# Substitutions in a nanobody designed against ribosomal protein uL23

The target is large ribosomal subunit protein uL23 from Natranaerobius thermophilus: MDPRDVIIKPWITEQSTDQMEENKYTFVVAKDANKTQIKDAVQKLFGVKVKQVNTMNMKGKPKRLGIYQGKTPSWKKAIITLTDDSKAIDLFE

The starting binder is a nanobody (VHH): QLQLVESGGGLVQAGGSMRLSCAASRNIEDLLFGWHRQAPGKQRELVAKILKTVALYADSVKGRFTISRDNTKNTVYLQMNSLKVEDTAVYYCAAWDQPIWLTYWGQGTQVTVSS

Structure prediction before any mutation:
């Protein structure tokens, strides 16, 4: 599976940015990707050493469509913890 | 599309201070910004980054450099104190636009620290 089909985009918030100090990086990943696929994709895509992958299924948020309520699409979040001896992921590069 | 222009570089004595500016061509409120530097013969390295109020620094500059932003001027700053000869480099401003996963780079400004 192409790493770019597994790792969809970085998820950048103040919290996820602060977590980079702890070698943690947050991504939106394919809903059907497992932790092994995510680990392999991150290592190949960024040339880093992954210690741990944590995943969460994120529910859609309520939104209004006129008088009806709907939800934004659900998505899968992955938090990648790098090993202490890994290089950092530089999202600018 | 975003244009970034660095300014404020120049020659400074070791132990001195210098402030770099990065003027952006549009509103920067939601962008991740970074300062990188490249010394002669070395790879470009991240020095500091900022998203809104959260700022992070490379170990080599912690306590000496401060990244900040002024959203009303669409400008990001790098305040460099206690400068060392090894801080000599071309400094580049970078902005990362999350929705399109695209990085914009400035042209760079030279900082030279003499002993």
């Amino acid at each position: 599976m192409d790493p770019r089909d597994v790792i969809i985009k970085p998820w950048i918030t103040e919290q996820s940015t602060d977590q980079m100090e702890e070698n943690k990086y947050t991504f939106v990943v394919a809903k059907d990707a497992n932790k092994t696929q995510i680990k392999d994709a991150v290592q190949k895509l960024f040339g880093v050493k992954v210690k741990q992958v944590n995943t969460m299924n994120m529910k859609g948020k309520p939104k209004r469509l006129g008088i009806y309520q709907g939800k934004t699409p659900s998505w899968k979040k992955a938090i990648i913890t790098l090993t202490d001896d890994s290089k950092a992921i530089d999202l600018f590069e | 599309q975003l244009q970034l222009v660095e300014s404020g570089g120049g020659l400074v004595q070791a132990g001195g201070s210098m402030r770099l500016s990065c003027a952006a061509s549009r509103n920067i409120e939601d962008l991740l910004f970074g300062w990188h530097r490249q010394a002669p013969g070395k790879q470009r390295e991240l020095v500091a980054k900022i998203l809104k109020t959260v700022a992070l620094y490379a170990d080599s500059v912690k306590g000496r450099f401060t990244i900040s932003r002024d959203n009303t001027k669409n400008t990001v700053y790098l305040q460099m104190n206690s400068l060392k000869v090894e801080d000599t480099a071309v400094y580049y401003c970078a902005a990362w636009d999350q929705p399109i996963w695209l990085t914009y780079w400035g042209q760079g400004t030279q900082v030279t620290v003499s002993s």

Numbering is sequential along each chain and follows no antibody scheme. The site on the target includes strand residues K9 and P10, loop residues I12 and T13, a helical face bearing E14, T17, D18, M20 and E21, and the tail from D90 to E93. All structures and binding effects here come from computation, not experiment.

Each mutant is compared with the template, the best design so far, which at first is the starting nanobody. Substitutions are always in the binder.

## K49→M

K49 in CDR2 only grazes the target's M20 and F92. What happens when it becomes methionine?

Predicted binding is greatly reduced, and the mutant cannot be placed reliably on the target. Such light contacts do not explain so large a loss. The template keeps K49.

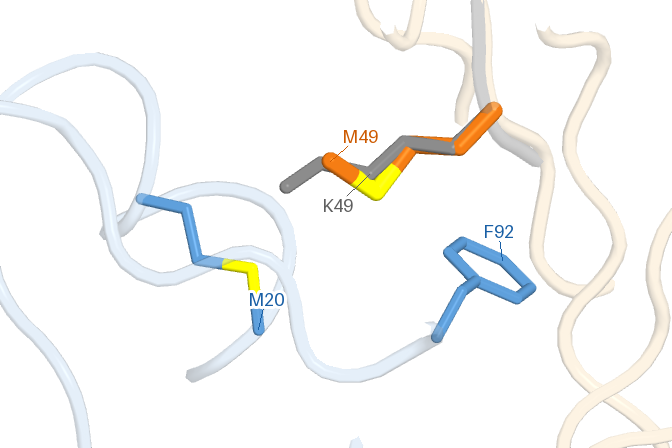
K49→M laid onto the template's pose near target M20 and F92, with the old side chain gray, the new one orange and target residues blue. In every panel, a dashed line is a polar contact in that particular model; the text counts only contacts that most of the models share.

## L56→H

L56 in CDR2 rests against M20 and E21 on the target's helix. How does histidine fare there?

It underperforms in silico, so L56 stays. H56 touches E21 and hydrogen-bonds to it but loses M20. Nonpolar contact with the methionine may be worth more than a polar bond that must compete with water.

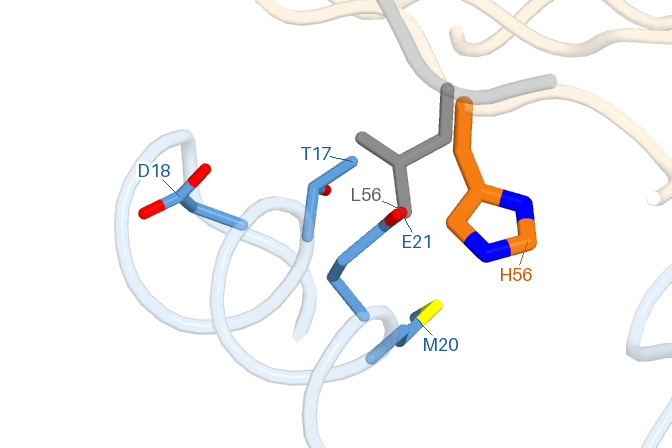
L56→H beside target T17, D18, M20 and E21.

## T103→V

T103 in CDR3 lies against the target's F92 and hydrogen-bonds to its backbone. What does valine do in its place?

Predicted affinity is lower, and T103 is retained. Valine still touches F92, but with a methyl in place of the hydroxyl it cannot make the bond, which probably accounts for the loss. Elsewhere, binder W105 loses target E93, while binder K49 gains contact with target M20.

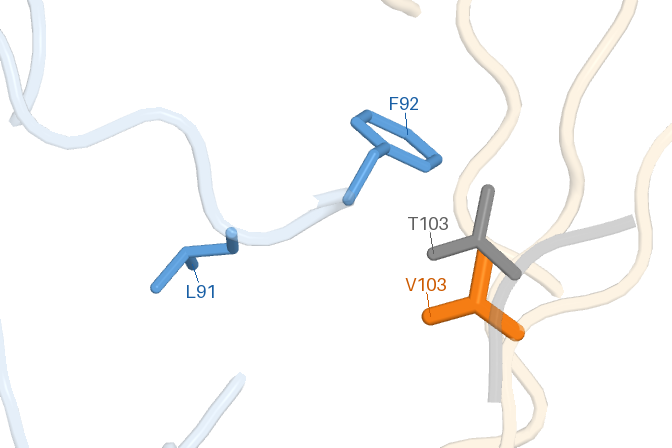
T103→V with target L91 and F92.

## T53→H

T53 in CDR2 hydrogen-bonds to the target's E14 through both backbone and side chain. What is the effect of histidine?

The modelled interaction gets much weaker, and no dependable binding pose emerges. The bulky ring may not fit the close arrangement needed to hold E14. The template keeps T53.

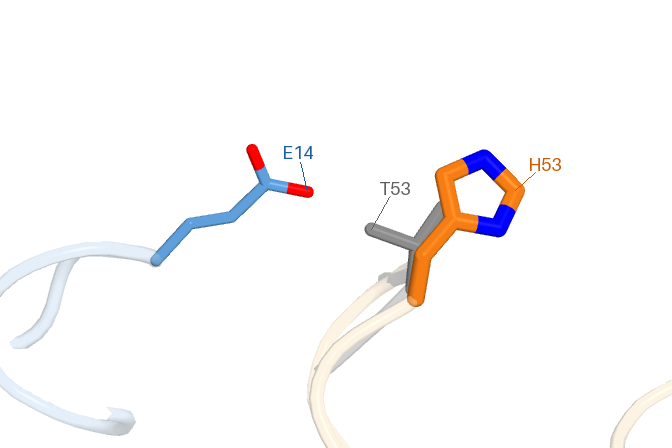
T53→H next to target E14.

## L32→V

L32 in CDR1 contacts the target's F92. How does the shorter valine compare?

It underperforms by a wide margin in silico, leaving the binder's placement uncertain. Valine branches next to the backbone and might disturb the loop, though the contacts do not establish a cause. L32 remains.

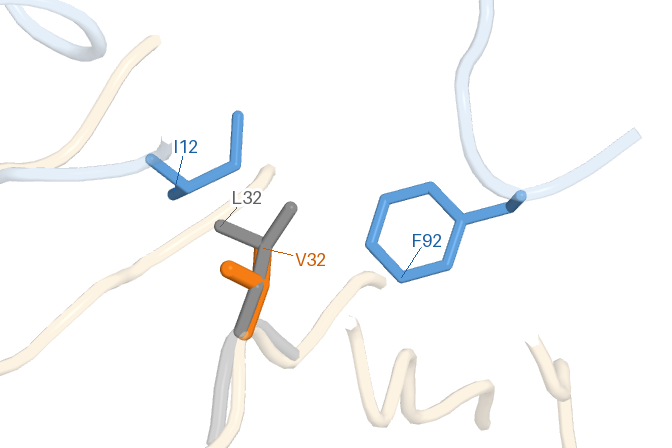
L32→V superimposed on the template's pose, with target I12 and F92.

## L51→Y

L51 in CDR2 lies across the target's I12, T13 and T17. What follows from a change to tyrosine?

Predicted binding is greatly improved. Y51 keeps those contacts and also reaches target E14, while binder K49 settles against target M20. A broad, flat ring probably covers this junction of loop and helix more fully than leucine does. This mutant becomes the template.

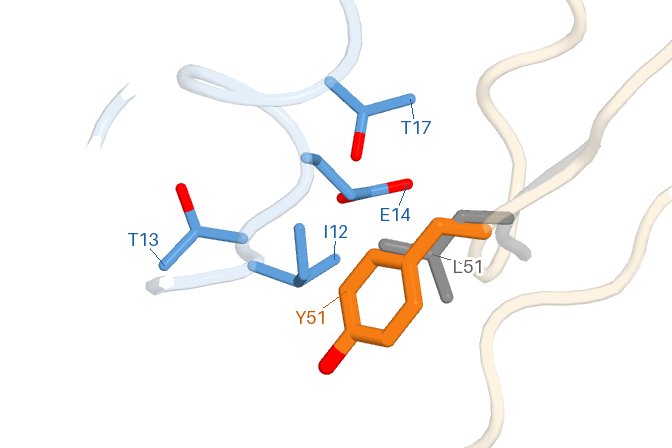
L51→Y with target I12, T13, E14 and T17.

## A95→R

A95 in CDR3 makes only marginal contact with the target's F92. What if it is arginine?

Predicted affinity is far lower, with no trustworthy model of the complex. A long, charged side chain may be hard to accommodate at the base of CDR3, where it could displace neighbors that hold F92. The substitution is dropped.

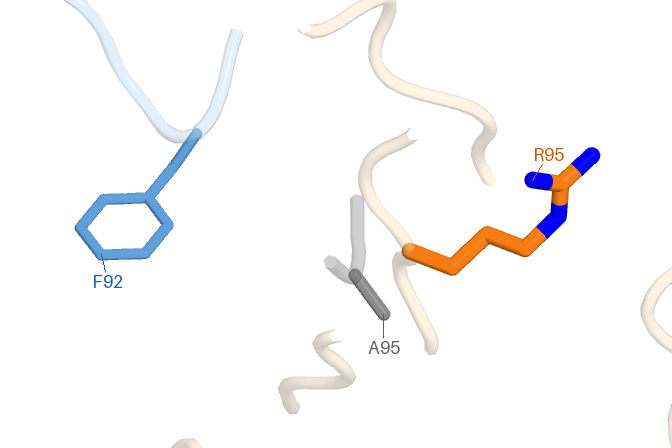
A95→R near target F92.

## F33→M

F33 in CDR1 also just brushes the target's F92. Does methionine change anything?

Predicted binding is essentially unchanged. M33 is just as peripheral, and binder K49 shifts its contact from target M20 to F92. The ring at position 33 seems to offer little that another sizeable nonpolar group cannot. The template keeps F33.

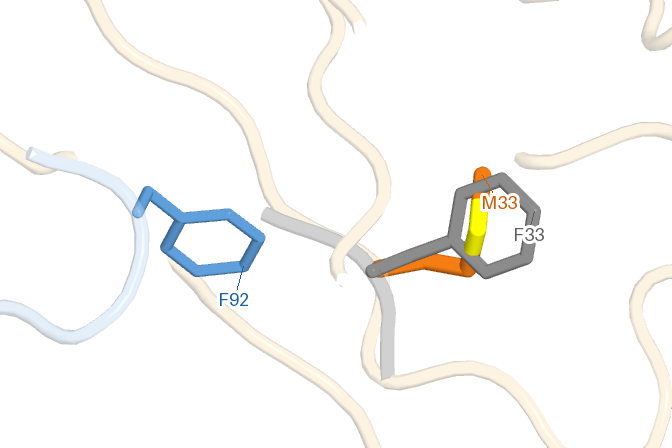
F33→M with target F92.

## A95→I

How does isoleucine do in place of A95, at the fringe of the target's F92?

The modelled interaction gets weaker, and A95 stays. I95 still hardly reaches F92, so its bulk adds no useful contact. Together with the arginine result, this suggests that space is limited even for an uncharged side chain.

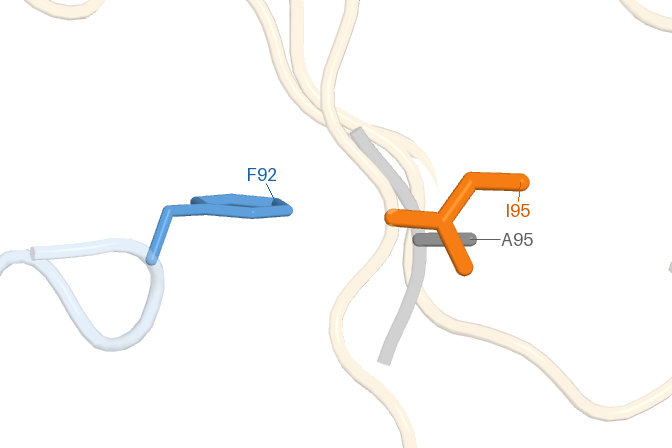
A95→I near target F92.

## Y51→K

The template's Y51 covers the target's I12, T13, E14 and T17. What does lysine make of this surface?

Predicted binding is sharply reduced, and the mutant has no convincing pose. Although lysine could in principle pair with E14, a flexible, charged chain is probably a poor replacement for the ring's packing surface. Y51 is kept.

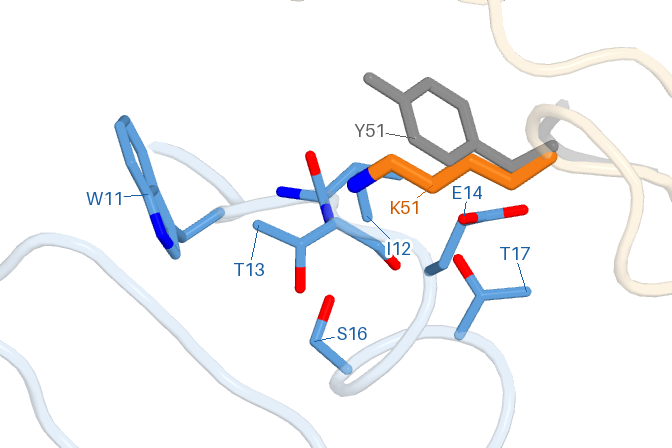
Y51→K laid onto the template's pose, with target residues including I12, T13, E14 and T17.

## W96→L

W96 in CDR3 touches the target's P10, I12 and F92. What happens with leucine?

The mutant outperforms the template in silico. L96 retains only the F92 contact, so its own contacts do not explain the gain. One possibility is that the smaller side chain relieves crowding and lets its neighbors sit more comfortably. The new template carries both Y51 and L96.

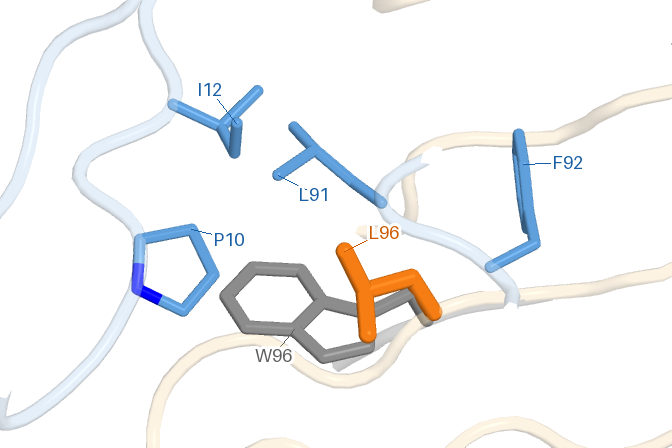
W96→L among target P10, I12, L91 and F92.

## T53→N

How does asparagine compare with T53, whose backbone and side chain bond to the target's E14?

Predicted affinity is about the same. N53 reproduces both kinds of hydrogen bond. Set beside histidine, this suggests that the position suits a compact polar residue able to preserve them. T53 stays in the template.

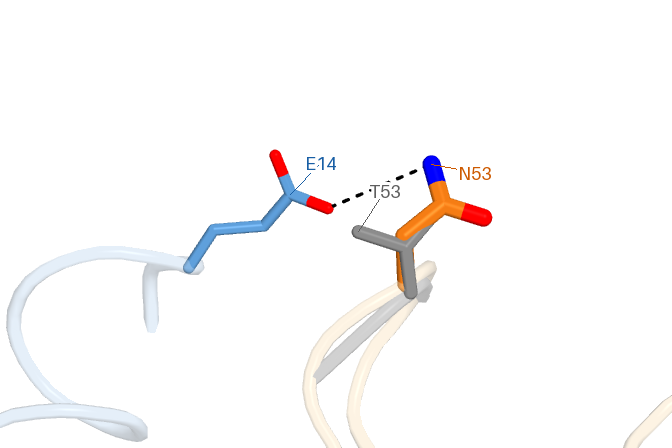
T53→N next to target E14.

## A94→F

A94 in CDR3 sits against the target's F92. What comes of putting phenylalanine here?

Predicted binding is reduced, so A94 is retained. F94 still touches F92, and binder W101 gains a hydrogen bond to the backbone of target L91. However, binder H36 loses its bond and packing with target D90, and binder L46 loses F92. The added ring probably pushes the target's tail away from the framework.

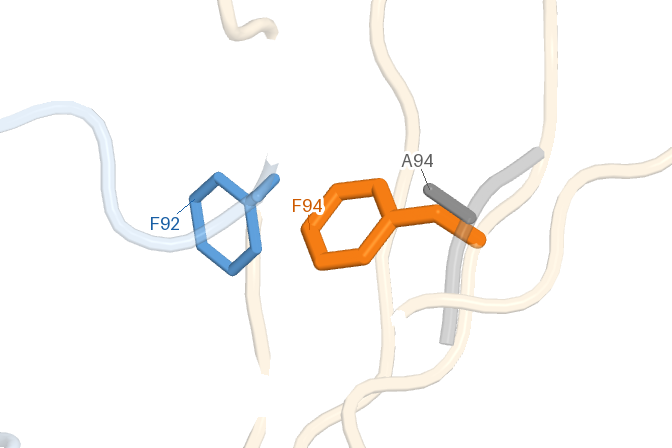
A94→F with target F92.

## L32→S

In the current template, L32 contacts the target's I12 as well as F92. What does serine do?

The modelled interaction holds about steady. S32 keeps F92 and gives up I12, which binder L96 now touches, perhaps in compensation. Valine was tried on an earlier template, so the contrast could reflect either its branching or its different surroundings. The template keeps L32.

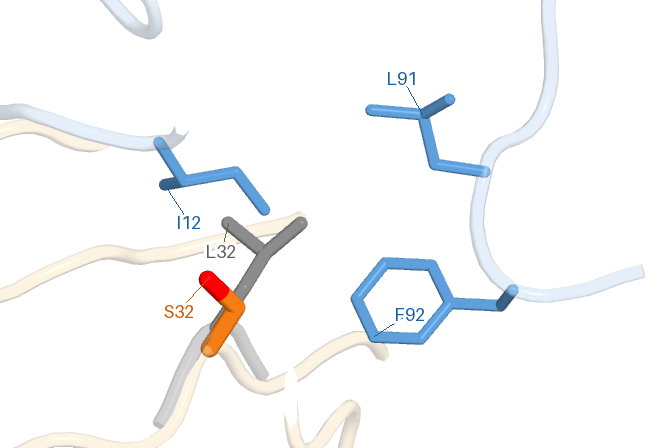
L32→S beside target I12, L91 and F92.

## A95→G

A95 scarcely meets the target's F92. What if glycine removes its methyl group?

Predicted binding is roughly unchanged, and A95 remains. G95 is equally marginal to F92, and binder H36 loses its packing against target D90. Across the substitutions here, smallness seems to matter more than the methyl itself.

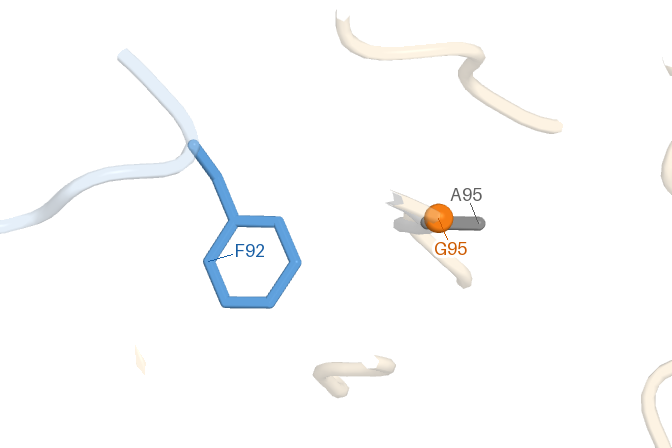
A95→G near target F92.

## Y51→F

Y51 spans the target's I12, T13, E14 and T17. How does phenylalanine, which lacks the hydroxyl, compare?

The two perform about equally in silico. F51 touches the same residues. Given the leucine and lysine results, the aromatic ring is the likely source of the benefit at this position. Y51 stays.

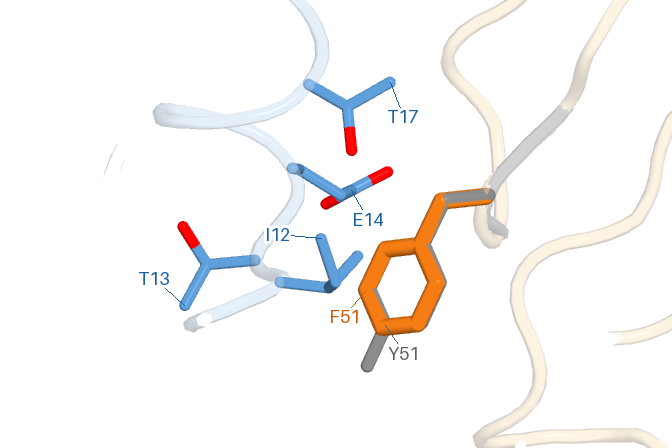
Y51→F with target I12, T13, E14 and T17.

## V54→T

V54 in CDR2 leans on E14, T17 and D18 of the target's helix. What is the effect of threonine?

There is little change in predicted affinity. T54 keeps T17 and D18 and now hydrogen-bonds to E14. The bond may only repay the cost of taking water away from the polar groups. The template keeps V54.

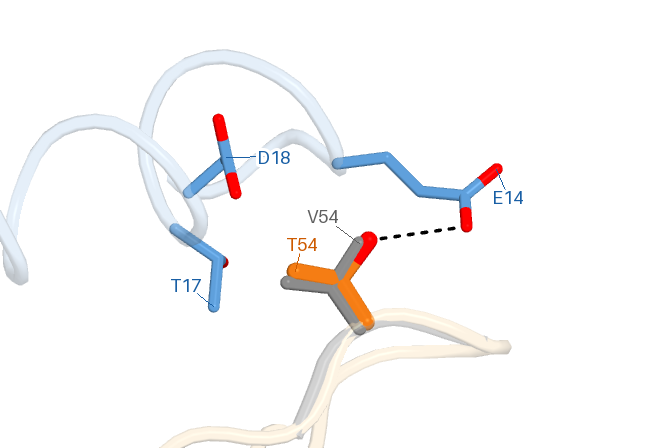
V54→T beside target E14, T17 and D18.

## The design with L51→Y and W96→L

The best design of the series carries L51→Y and W96→L, and it far outperforms the starting nanobody in silico, with a confidently predicted interface.

Its sequence is: QLQLVESGGGLVQAGGSMRLSCAASRNIEDLLFGWHRQAPGKQRELVAKIYKTVALYADSVKGRFTISRDNTKNTVYLQMNSLKVEDTAVYYCAALDQPIWLTYWGQGTQVTVSS

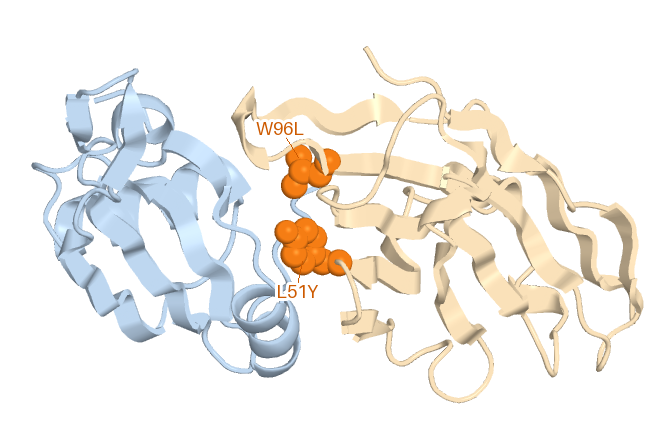
The whole final complex, with the target pale blue, the binder pale orange and the substituted side chains Y51 and L96 as orange spheres.

## What does this target want from a binder?

Along the target's loop and helix, the predictions favor an aromatic ring at binder position 51, either tyrosine or phenylalanine, covering target I12, T13, E14 and T17. Beside it they favor a compact hydrogen-bonding residue at 53, threonine or asparagine, to hold target E14. Valine and threonine serve equally at 54. Near target M20, leucine is preferred to histidine at 56, and lysine to methionine at 49.

At the tail, target F92 is surrounded by binder L32, H36, L46, K49, A94, L96, T103 and W105. Here the models favor modest size: alanine at 94, alanine or glycine at 95, and leucine over tryptophan at 96, with a hydroxyl at 103 to bond to the target's backbone.

Other contacts in the final model are untested by substitution. Binder R44 and K62 form salt bridges with target E93 and E21 respectively, binder H36 bonds to target D90, and binder Q98 bonds to the backbone of target I12. Binder W101 lies in a broad target patch that includes I7, P10, F27, L45 and F46.

The predictions disfavor bulk at binder positions 94 and 95, lysine at 51, histidine at 53 and, at least in the starting design, valine at 32. They also give little reason to add a hydrogen bond at the expense of existing packing.